# Fitting a nanobody to the helices of Tim8 B

A helical surface that mixes phenylalanines and aliphatic side chains with glutamines and charged residues poses an awkward problem. A binder has to cover the greasy parts closely without burying polar groups that then lack a partner. Here that surface belonged to mitochondrial import inner membrane translocase subunit Tim8 B, and the binder was a nanobody.

Target sequence: MAELGEADEAELQRLVAAEQQKAQFTAQVHHFMELCWDKCVEKPGNRLDSRTENCLSSCVDRFIDTTLAITSRFAQIVQKGGQ

Starting nanobody: QVQLQESGGGLVQPGGSLTLSCAASGYTGNIIAMGWFRQAPGKENEGVAAIGYLGGDLTYADSVKGRFTISRDNAKDTVYLRMNSLKPEDTAIYYCASVTLDPEKGPGDYYWGQGTQVTVSS

Computed backbone of the complex, before any changes:
Amino acid sequence: MAELGEADEAELQRLVAAEQQKAQFTAQVHHFMELCWDKCVEKPGNRLDSRTENCLSSCVDRFIDTTLAITSRFAQIVQKGGQ
Amino acid sequence: QVQLQESGGGLVQPGGSLTLSCAASGYTGNIIAMGWFRQAPGKENEGVAAIGYLGGDLTYADSVKGRFTISRDNAKDTVYLRMNSLKPEDTAIYYCASVTLDPEKGPGDYYWGQGTQVTVSS
């Protein structure tokens, strides 16, 4: 079977890197969901009521927002220091 | 606790290339961003590049844009800095840094490596 050329190998490496970034993002969100599960779910069960679903959604949203804020400040420090 | 170990520094001629590595160990699951800083002799510490774990946003200092590339290997908890078209003004000790978010304590302090020397000299 013919191998890909160097340009095609570079394109494949970019596609693989993009998939790895998606996997990293998904893993971080899953970690937040696990943490929020422990905070919001009191009883084991097969379904969630709307109060528990709202708790989970709000908790995950707060972790995402906090992460983005901290990451943005870190990026500002890297680029030229914060204001 | 997170420990960071840099490697890959050395002596290179102007126009050359180097790739730095930063391996994280310890409680790395709480890391939310990593980056590179540098300090030249007699100068202040300056940022070089950063990568955010959520969303993958990349940031570069203006002085290195187009020449340096930060990347992350999620399988190894390792971040890289590929440095191309090196100039004498890139000579510095390069430090890796990480930022964490603890689920109980919130944002932690930054964790720093020991540094790796990069010297660009003709």

All structures and effects on binding were computed, not measured. Residues are numbered sequentially along each chain, not by an antibody scheme. Each variant was made from the best design so far and compared with it.

## T59R

The nanobody's T59, in CDR2, lay against target A75 and Q79. With arginine there, predicted affinity fell, and the change was dropped. The variant had no reliable pose, so it is only a guess that a long, charged side chain suited this spot poorly.

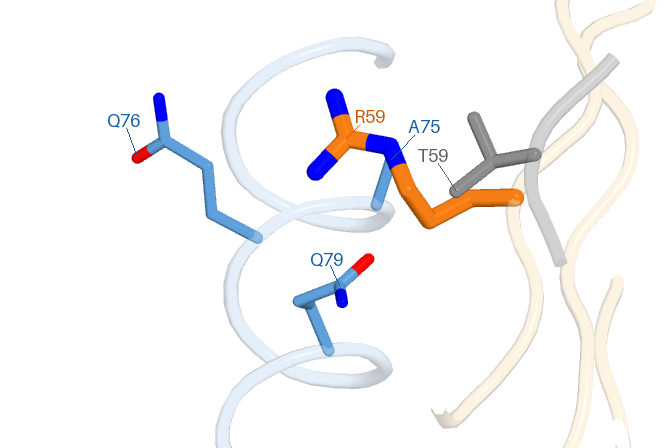
T59R beside target A75, Q76 and Q79, with the old side chain in gray, the new one in orange and the target's residues in blue. These views use one predicted model apiece and draw its polar contacts as dashes; the text follows the consensus of the predictions, so the two can differ.

## L54F

L54, also in CDR2, was nestled among target F25, Q28, I64, T67 and L68. The phenylalanine variant came out behind in the prediction and was set aside. Its placement was uncertain. Both side chains are hydrophobic, so shape was the likelier problem: a rigid ring may not fit where a branched leucine does.

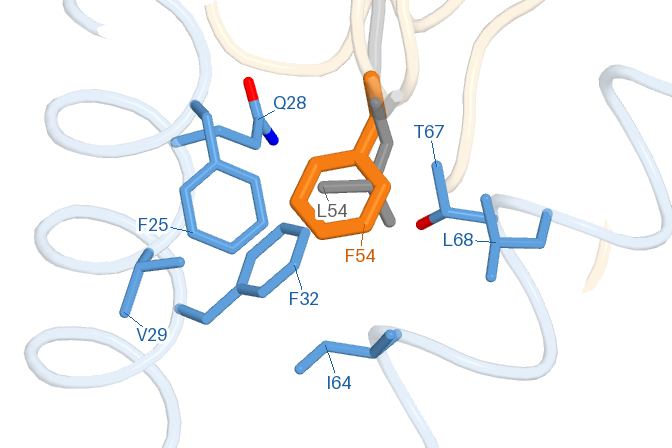
L54F among target residues including F25, Q28, I64, T67 and L68.

## T59W and Y110P

Tryptophan replaced the threonine next to target A75 and Q79, while proline replaced CDR3's Y110, which rested on target F74 and I77. The predicted effect was negative, and neither change was kept. No dependable complex emerged. The bulky indole or proline's constraint on the backbone could have been responsible.

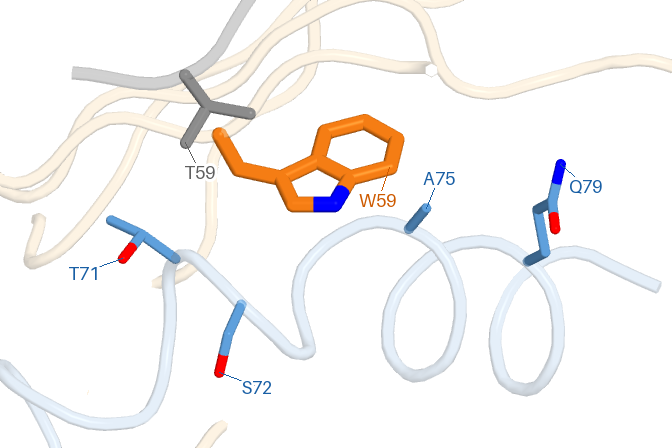
T59W with target T71, S72, A75 and Q79.

## D57E

D57 in CDR2 had no consistent contact with the target. Lengthening it to glutamate raised predicted affinity, and this became the best design so far. E57 just grazed target L68 and T71. The extra methylene may have supplied some reach at the same charge, although such light contact hardly explains the gain.

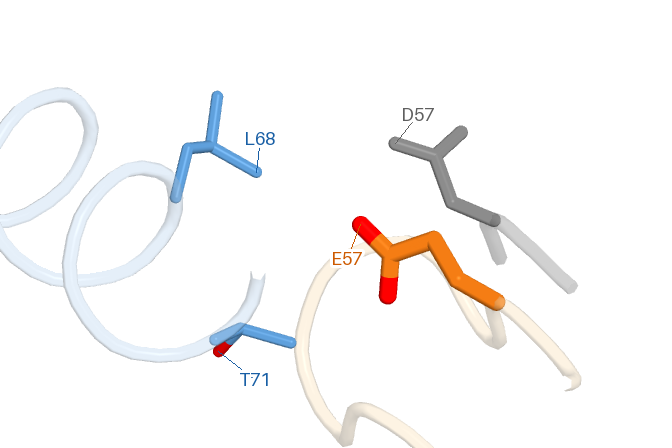
D57E near target L68 and T71.

## G106L

G106 in CDR3 likewise made no lasting contact. With leucine in its place, the variant scored below the best design so far in the prediction and was not kept. L106 found no steady partner, and the nanobody's L54, L101 and P107 lost their packing on target I64, T66 and I70, respectively. Replacing a flexible glycine may have shifted the loop with nothing gained in return.

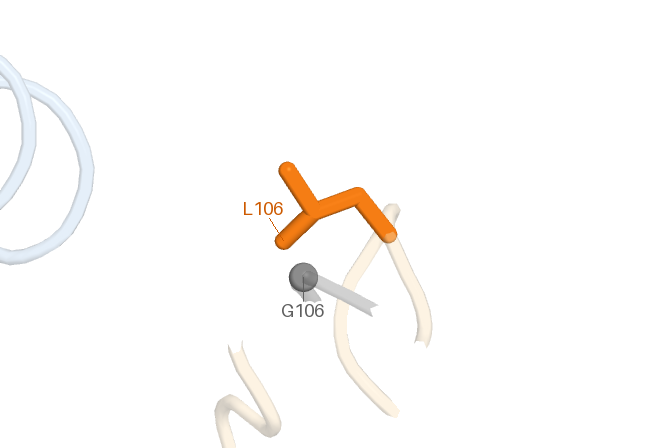
G106L, with the old binder laid onto the new pose and no target residue close enough to be drawn.

## L54R and G55D

This variant put arginine at nanobody L54, in the largely nonpolar patch around target F25, I64 and L68, and aspartate at G55, which brushed target Q21. Predicted affinity fell sharply, and both were discarded. There was no trustworthy pose. Burying charge among hydrophobic residues was a plausible cause, though the two changes could not be separated.

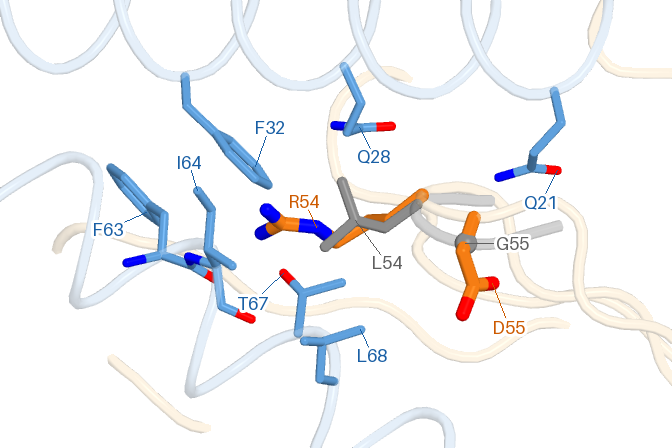
L54R and G55D laid onto the earlier design's pose, near target residues including Q21, Q28, I64 and L68.

## G29R

G29 in CDR1 made a backbone hydrogen bond to target H31. The arginine variant came out ahead in the prediction and was carried forward. R29 now packed against H31, probably adding contact surface that glycine could not offer. Target E34 was also nearby, a suitable neighbor for a positive charge.

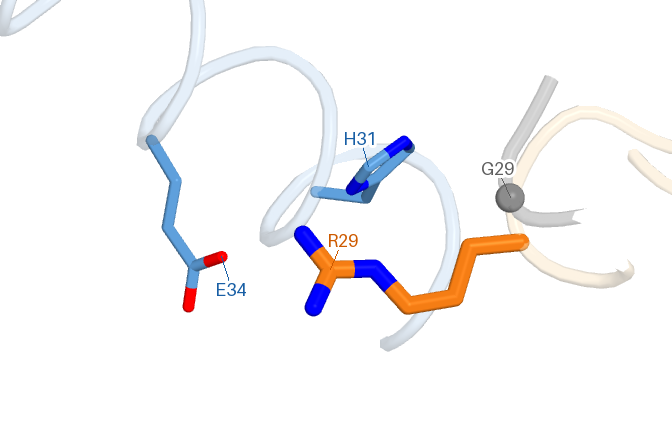
G29R beside target H31 and E34.

## R29D and A50R

Aspartate replaced the new arginine on target H31, and arginine replaced CDR2's A50, which sat against target F74 and V78. Predicted affinity was much lower, so the pair was abandoned. The complex could not be placed with confidence. D29 might have been repelled by target E34, while R50 would have forced a large, charged group into a close hydrophobic contact.

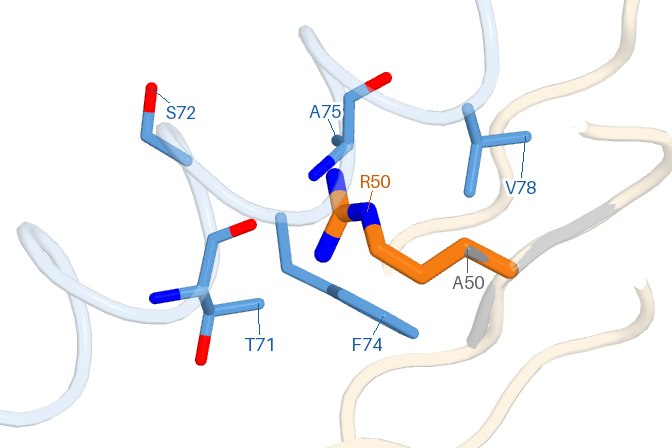
A50R laid onto the earlier design's pose, with target T71, S72, F74, A75 and V78.

## I32M

I32 in CDR1 leaned on target T67 and I70. Methionine left predicted affinity essentially unchanged, and isoleucine stayed. M32 kept those partners and reached target Q28 and F32, while the nanobody's A33, A97 and L101 picked up packing on target T71, F74 and F32, respectively. The wider contact brought no evident benefit, perhaps because ordering a flexible methionine has its own cost.

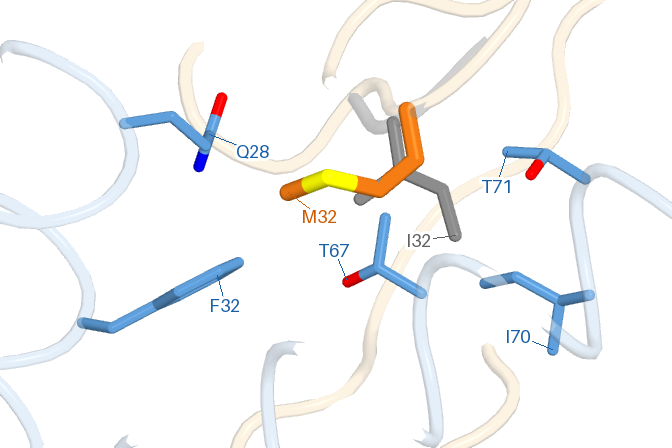
I32M with target Q28, F32, T67, I70 and T71.

## G35L and L54K

The nanobody's G35, in light contact with target F74, became leucine. Its L54, which filled the patch around target F25 and L68 and made a backbone hydrogen bond to target Q21, became lysine. The predicted effect was strongly negative, and neither was retained. With no credible pose to inspect, buried charge at position 54 was again a suspect, as was crowding between the new leucine and target F74.

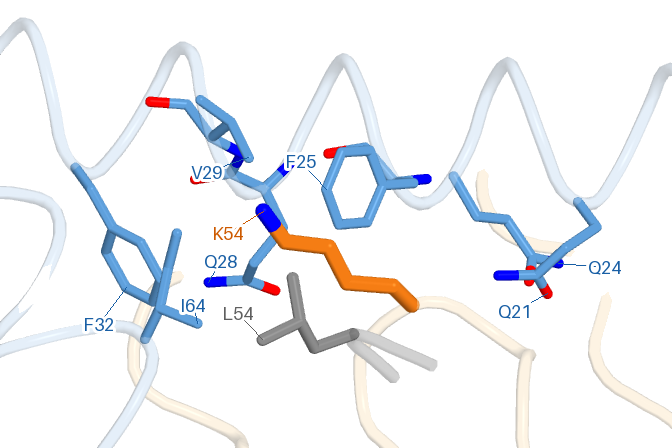
L54K laid onto the earlier design's pose, among target residues including Q21, F25, Q28 and I64.

## I31L and A33L

Leucine replaced both I31, which skimmed target Q28, and A33, which packed against target F74, in CDR1. This variant finished far behind in the prediction and went no further. Its binding mode was unresolved. Enlarging the alanine so close to F74 seemed the likelier difficulty, but neither change was tested alone.

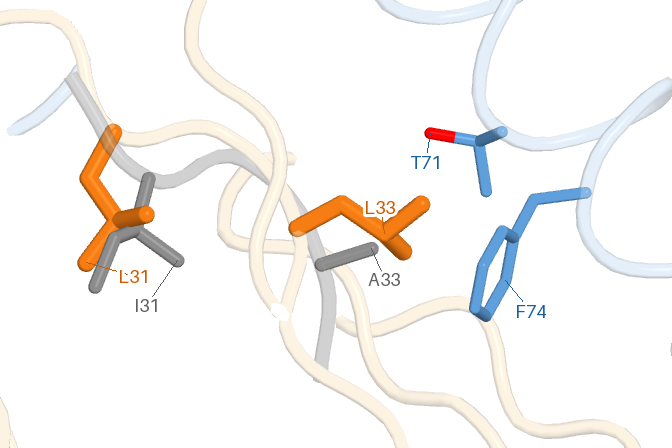
A33L and I31L, with target T71 and F74.

## G56N and T59S

In CDR2, G56 lay at the edge of target Q21 and became asparagine, while T59, on target A75 and Q79, became serine. Predicted affinity fell, and both changes were dropped. N56 packed on Q21 and S59 kept the threonine's partners, but the backbone hydrogen bond from the nanobody's L54 to Q21 disappeared. A shift in the loop, or the loss of threonine's methyl group, may have outweighed the new contact.

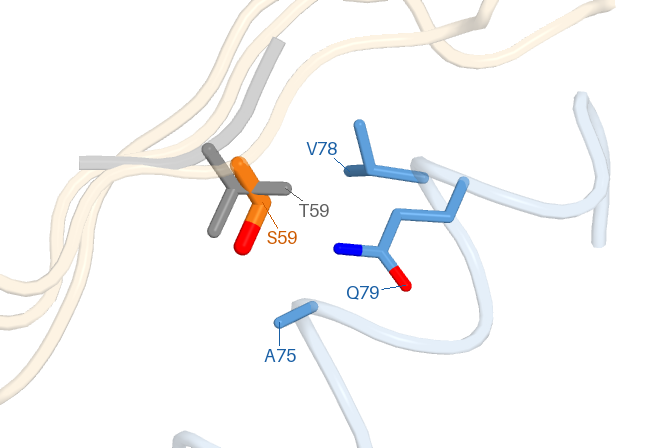
T59S with target A75, V78 and Q79.

## G55L and G106L

Leucine replaced two nanobody glycines: G55, which only brushed target Q21, and G106, which had no steady partner. Predicted affinity rose, making this the best design so far. L55 packed against target F25 and L68, and L106 lightly touched target T66 and I70. In CDR3, L101 gained target F32, while P103 and P107 lost their packing on target L35 and I70, respectively.

Because G106L alone had been unfavorable, the likeliest explanation was that L55 covered more of the hydrophobic patch beside L54. However, G55L was never isolated, and the nanobody had acquired R29 since that earlier comparison.

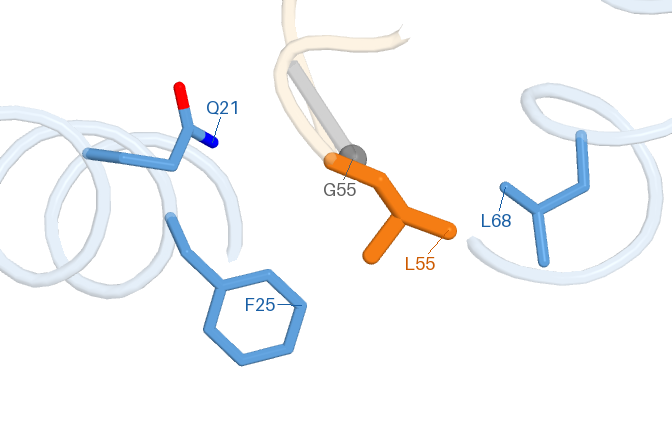
G55L with target Q21, F25 and L68.

## Y53F

Y53 in CDR2 made glancing contact with target Q21 and Q28. Removing its hydroxyl made no appreciable difference to predicted affinity, and tyrosine was retained. F53 remained peripheral, grazing target Q21 and Q24, which suggested that the hydroxyl had contributed little.

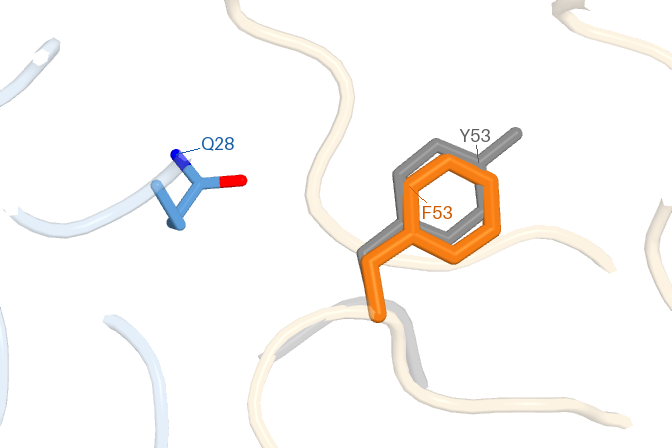
Y53F near target Q28.

## A97S and Y110G

A97 and Y110, both in CDR3, packed on target F74 and were changed to serine and glycine. The variant scored about level with the best design so far in the prediction and was not adopted. S97 touched F74 only lightly, and G110 had no stable contact. Losing a whole ring was apparently tolerable, perhaps because other nanobody residues still covered F74.

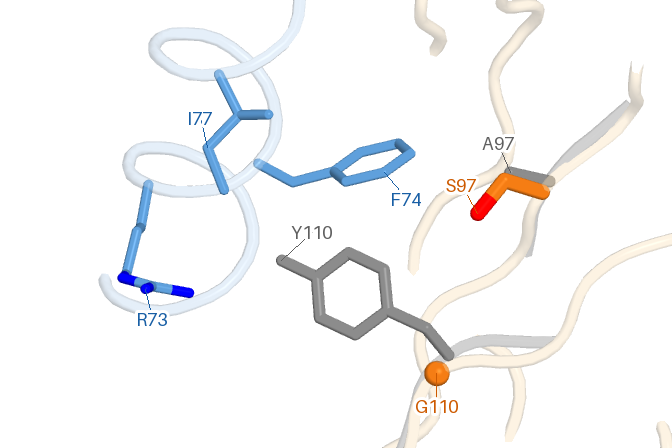
Y110G and A97S with target R73, F74 and I77.

## N30Q

N30 in CDR1 formed a hydrogen bond to target H31. With the longer glutamine, the predicted effect was neutral, and asparagine stayed. Q30 made no steady contact, and the nanobody's L101 lost its packing on target T66. The hydrogen bond may have been worth little because water could take its place.

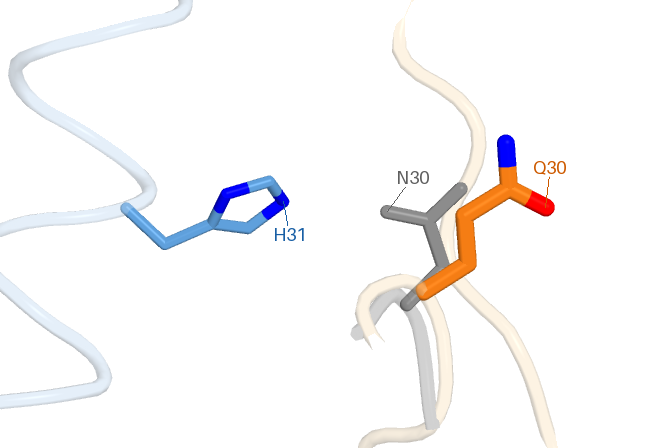
N30Q near target H31.

## I32V and P107E

Valine replaced the nanobody's I32, on target T67 and I70, and glutamate replaced its P107, which just reached I70. Predicted affinity was higher, and both changes were carried forward. V32 packed only on T67, and E107 still grazed I70. Elsewhere in CDR3, V99 now packed on target I70 and L106 on target F63. Trimming a side chain or releasing the proline's constraint may have let this loop settle closer, but neither change could be credited alone.

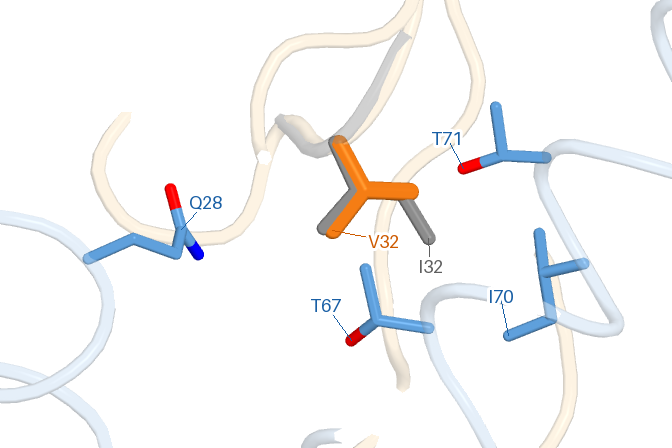
I32V with target Q28, T67, I70 and T71.

## E57Y and T59Y

Tyrosine went into two CDR2 positions: E57, lightly touching target L68 and T71, and T59, against target A75 and Q79. Predicted affinity held steady, and the pair was not kept. Y57 had no consistent partner, Y59 preserved the threonine's contacts, and the nanobody's Y60 lost a backbone hydrogen bond to Q79. Position 59 could evidently hold a ring in this setting, so size alone did not explain the earlier results there.

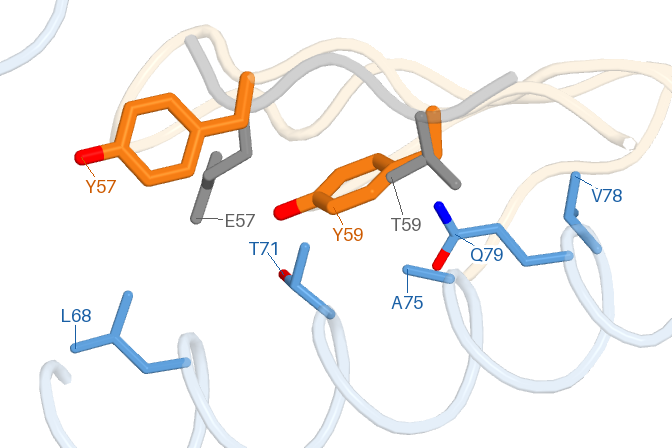
T59Y and E57Y with target L68, T71, A75, V78 and Q79.

## Y53D

The nanobody's Y53, by now skimming target Q21, Q24 and Q28, became aspartate. The variant came out neither ahead nor behind in the prediction, so tyrosine remained. D53 still grazed Q21 and Q24. The nanobody's V32 gained packing on target I70, while its N74 lost a hydrogen bond to target Q24. Tolerance of both phenylalanine and aspartate suggested that position 53 was largely exposed.

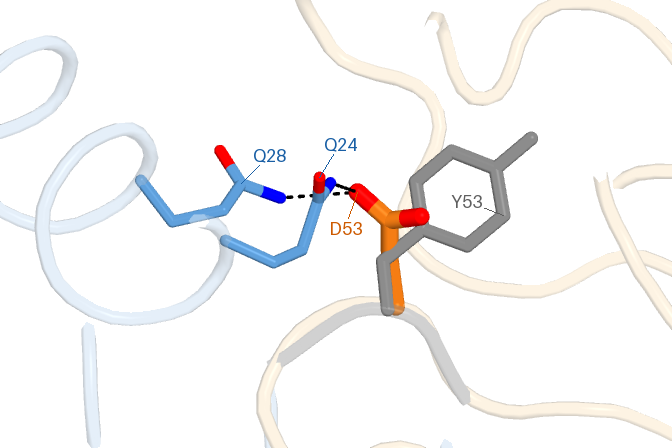
Y53D near target Q24 and Q28.

## The resulting nanobody

The best design overall carried G29R, I32V, G55L, D57E, G106L and P107E. Its predicted affinity was far higher than that of the starting nanobody, and its interface was modelled with confidence.

Final sequence: QVQLQESGGGLVQPGGSLTLSCAASGYTRNIVAMGWFRQAPGKENEGVAAIGYLLGELTYADSVKGRFTISRDNAKDTVYLRMNSLKPEDTAIYYCASVTLDPEKLEGDYYWGQGTQVTVSS

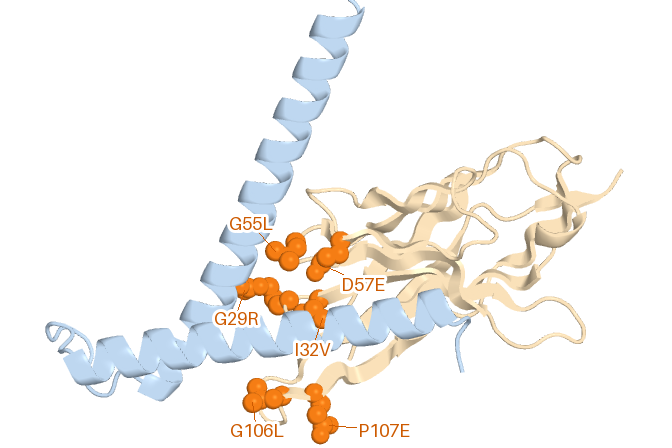
The whole final complex, with the target in pale blue, the binder in pale orange and the side chains that differ from the start as orange spheres.

## What this target wants from a binder

The predictions favored close, nonpolar coverage of the target's hydrophobic patches. The nanobody's L54 and L55 covered target F25 and L68. Its A33, F37, A50, A97, V99 and Y110 surrounded target F74, with small side chains at 33 and 50 and some latitude at 97 and 110. Binder V32 met target T67, and L101, P103 and L106 converged on target F63, although leucine at 106 was favored only in combination.

Around these patches, the predictions favored arginine at binder position 29, which in the final model packed against and hydrogen-bonded to target H31 and formed a salt bridge with target E34. Glutamate was preferred to aspartate at binder position 57, and nothing tried improved on threonine at 59. Framework residues supplied further hydrogen bonds, from R72 and N74 to target Q24 and from D62 and the Y60 backbone to target Q79. Binder positions 30 and 53 were forgiving.

The predictions argued against a ring or a positive charge at binder position 54, and against enlarging the small binder residues at 33, 35 and 50 beside target F74. Apart from L54F, those warnings came from paired changes, so they remain inferences about which side chain caused the predicted loss.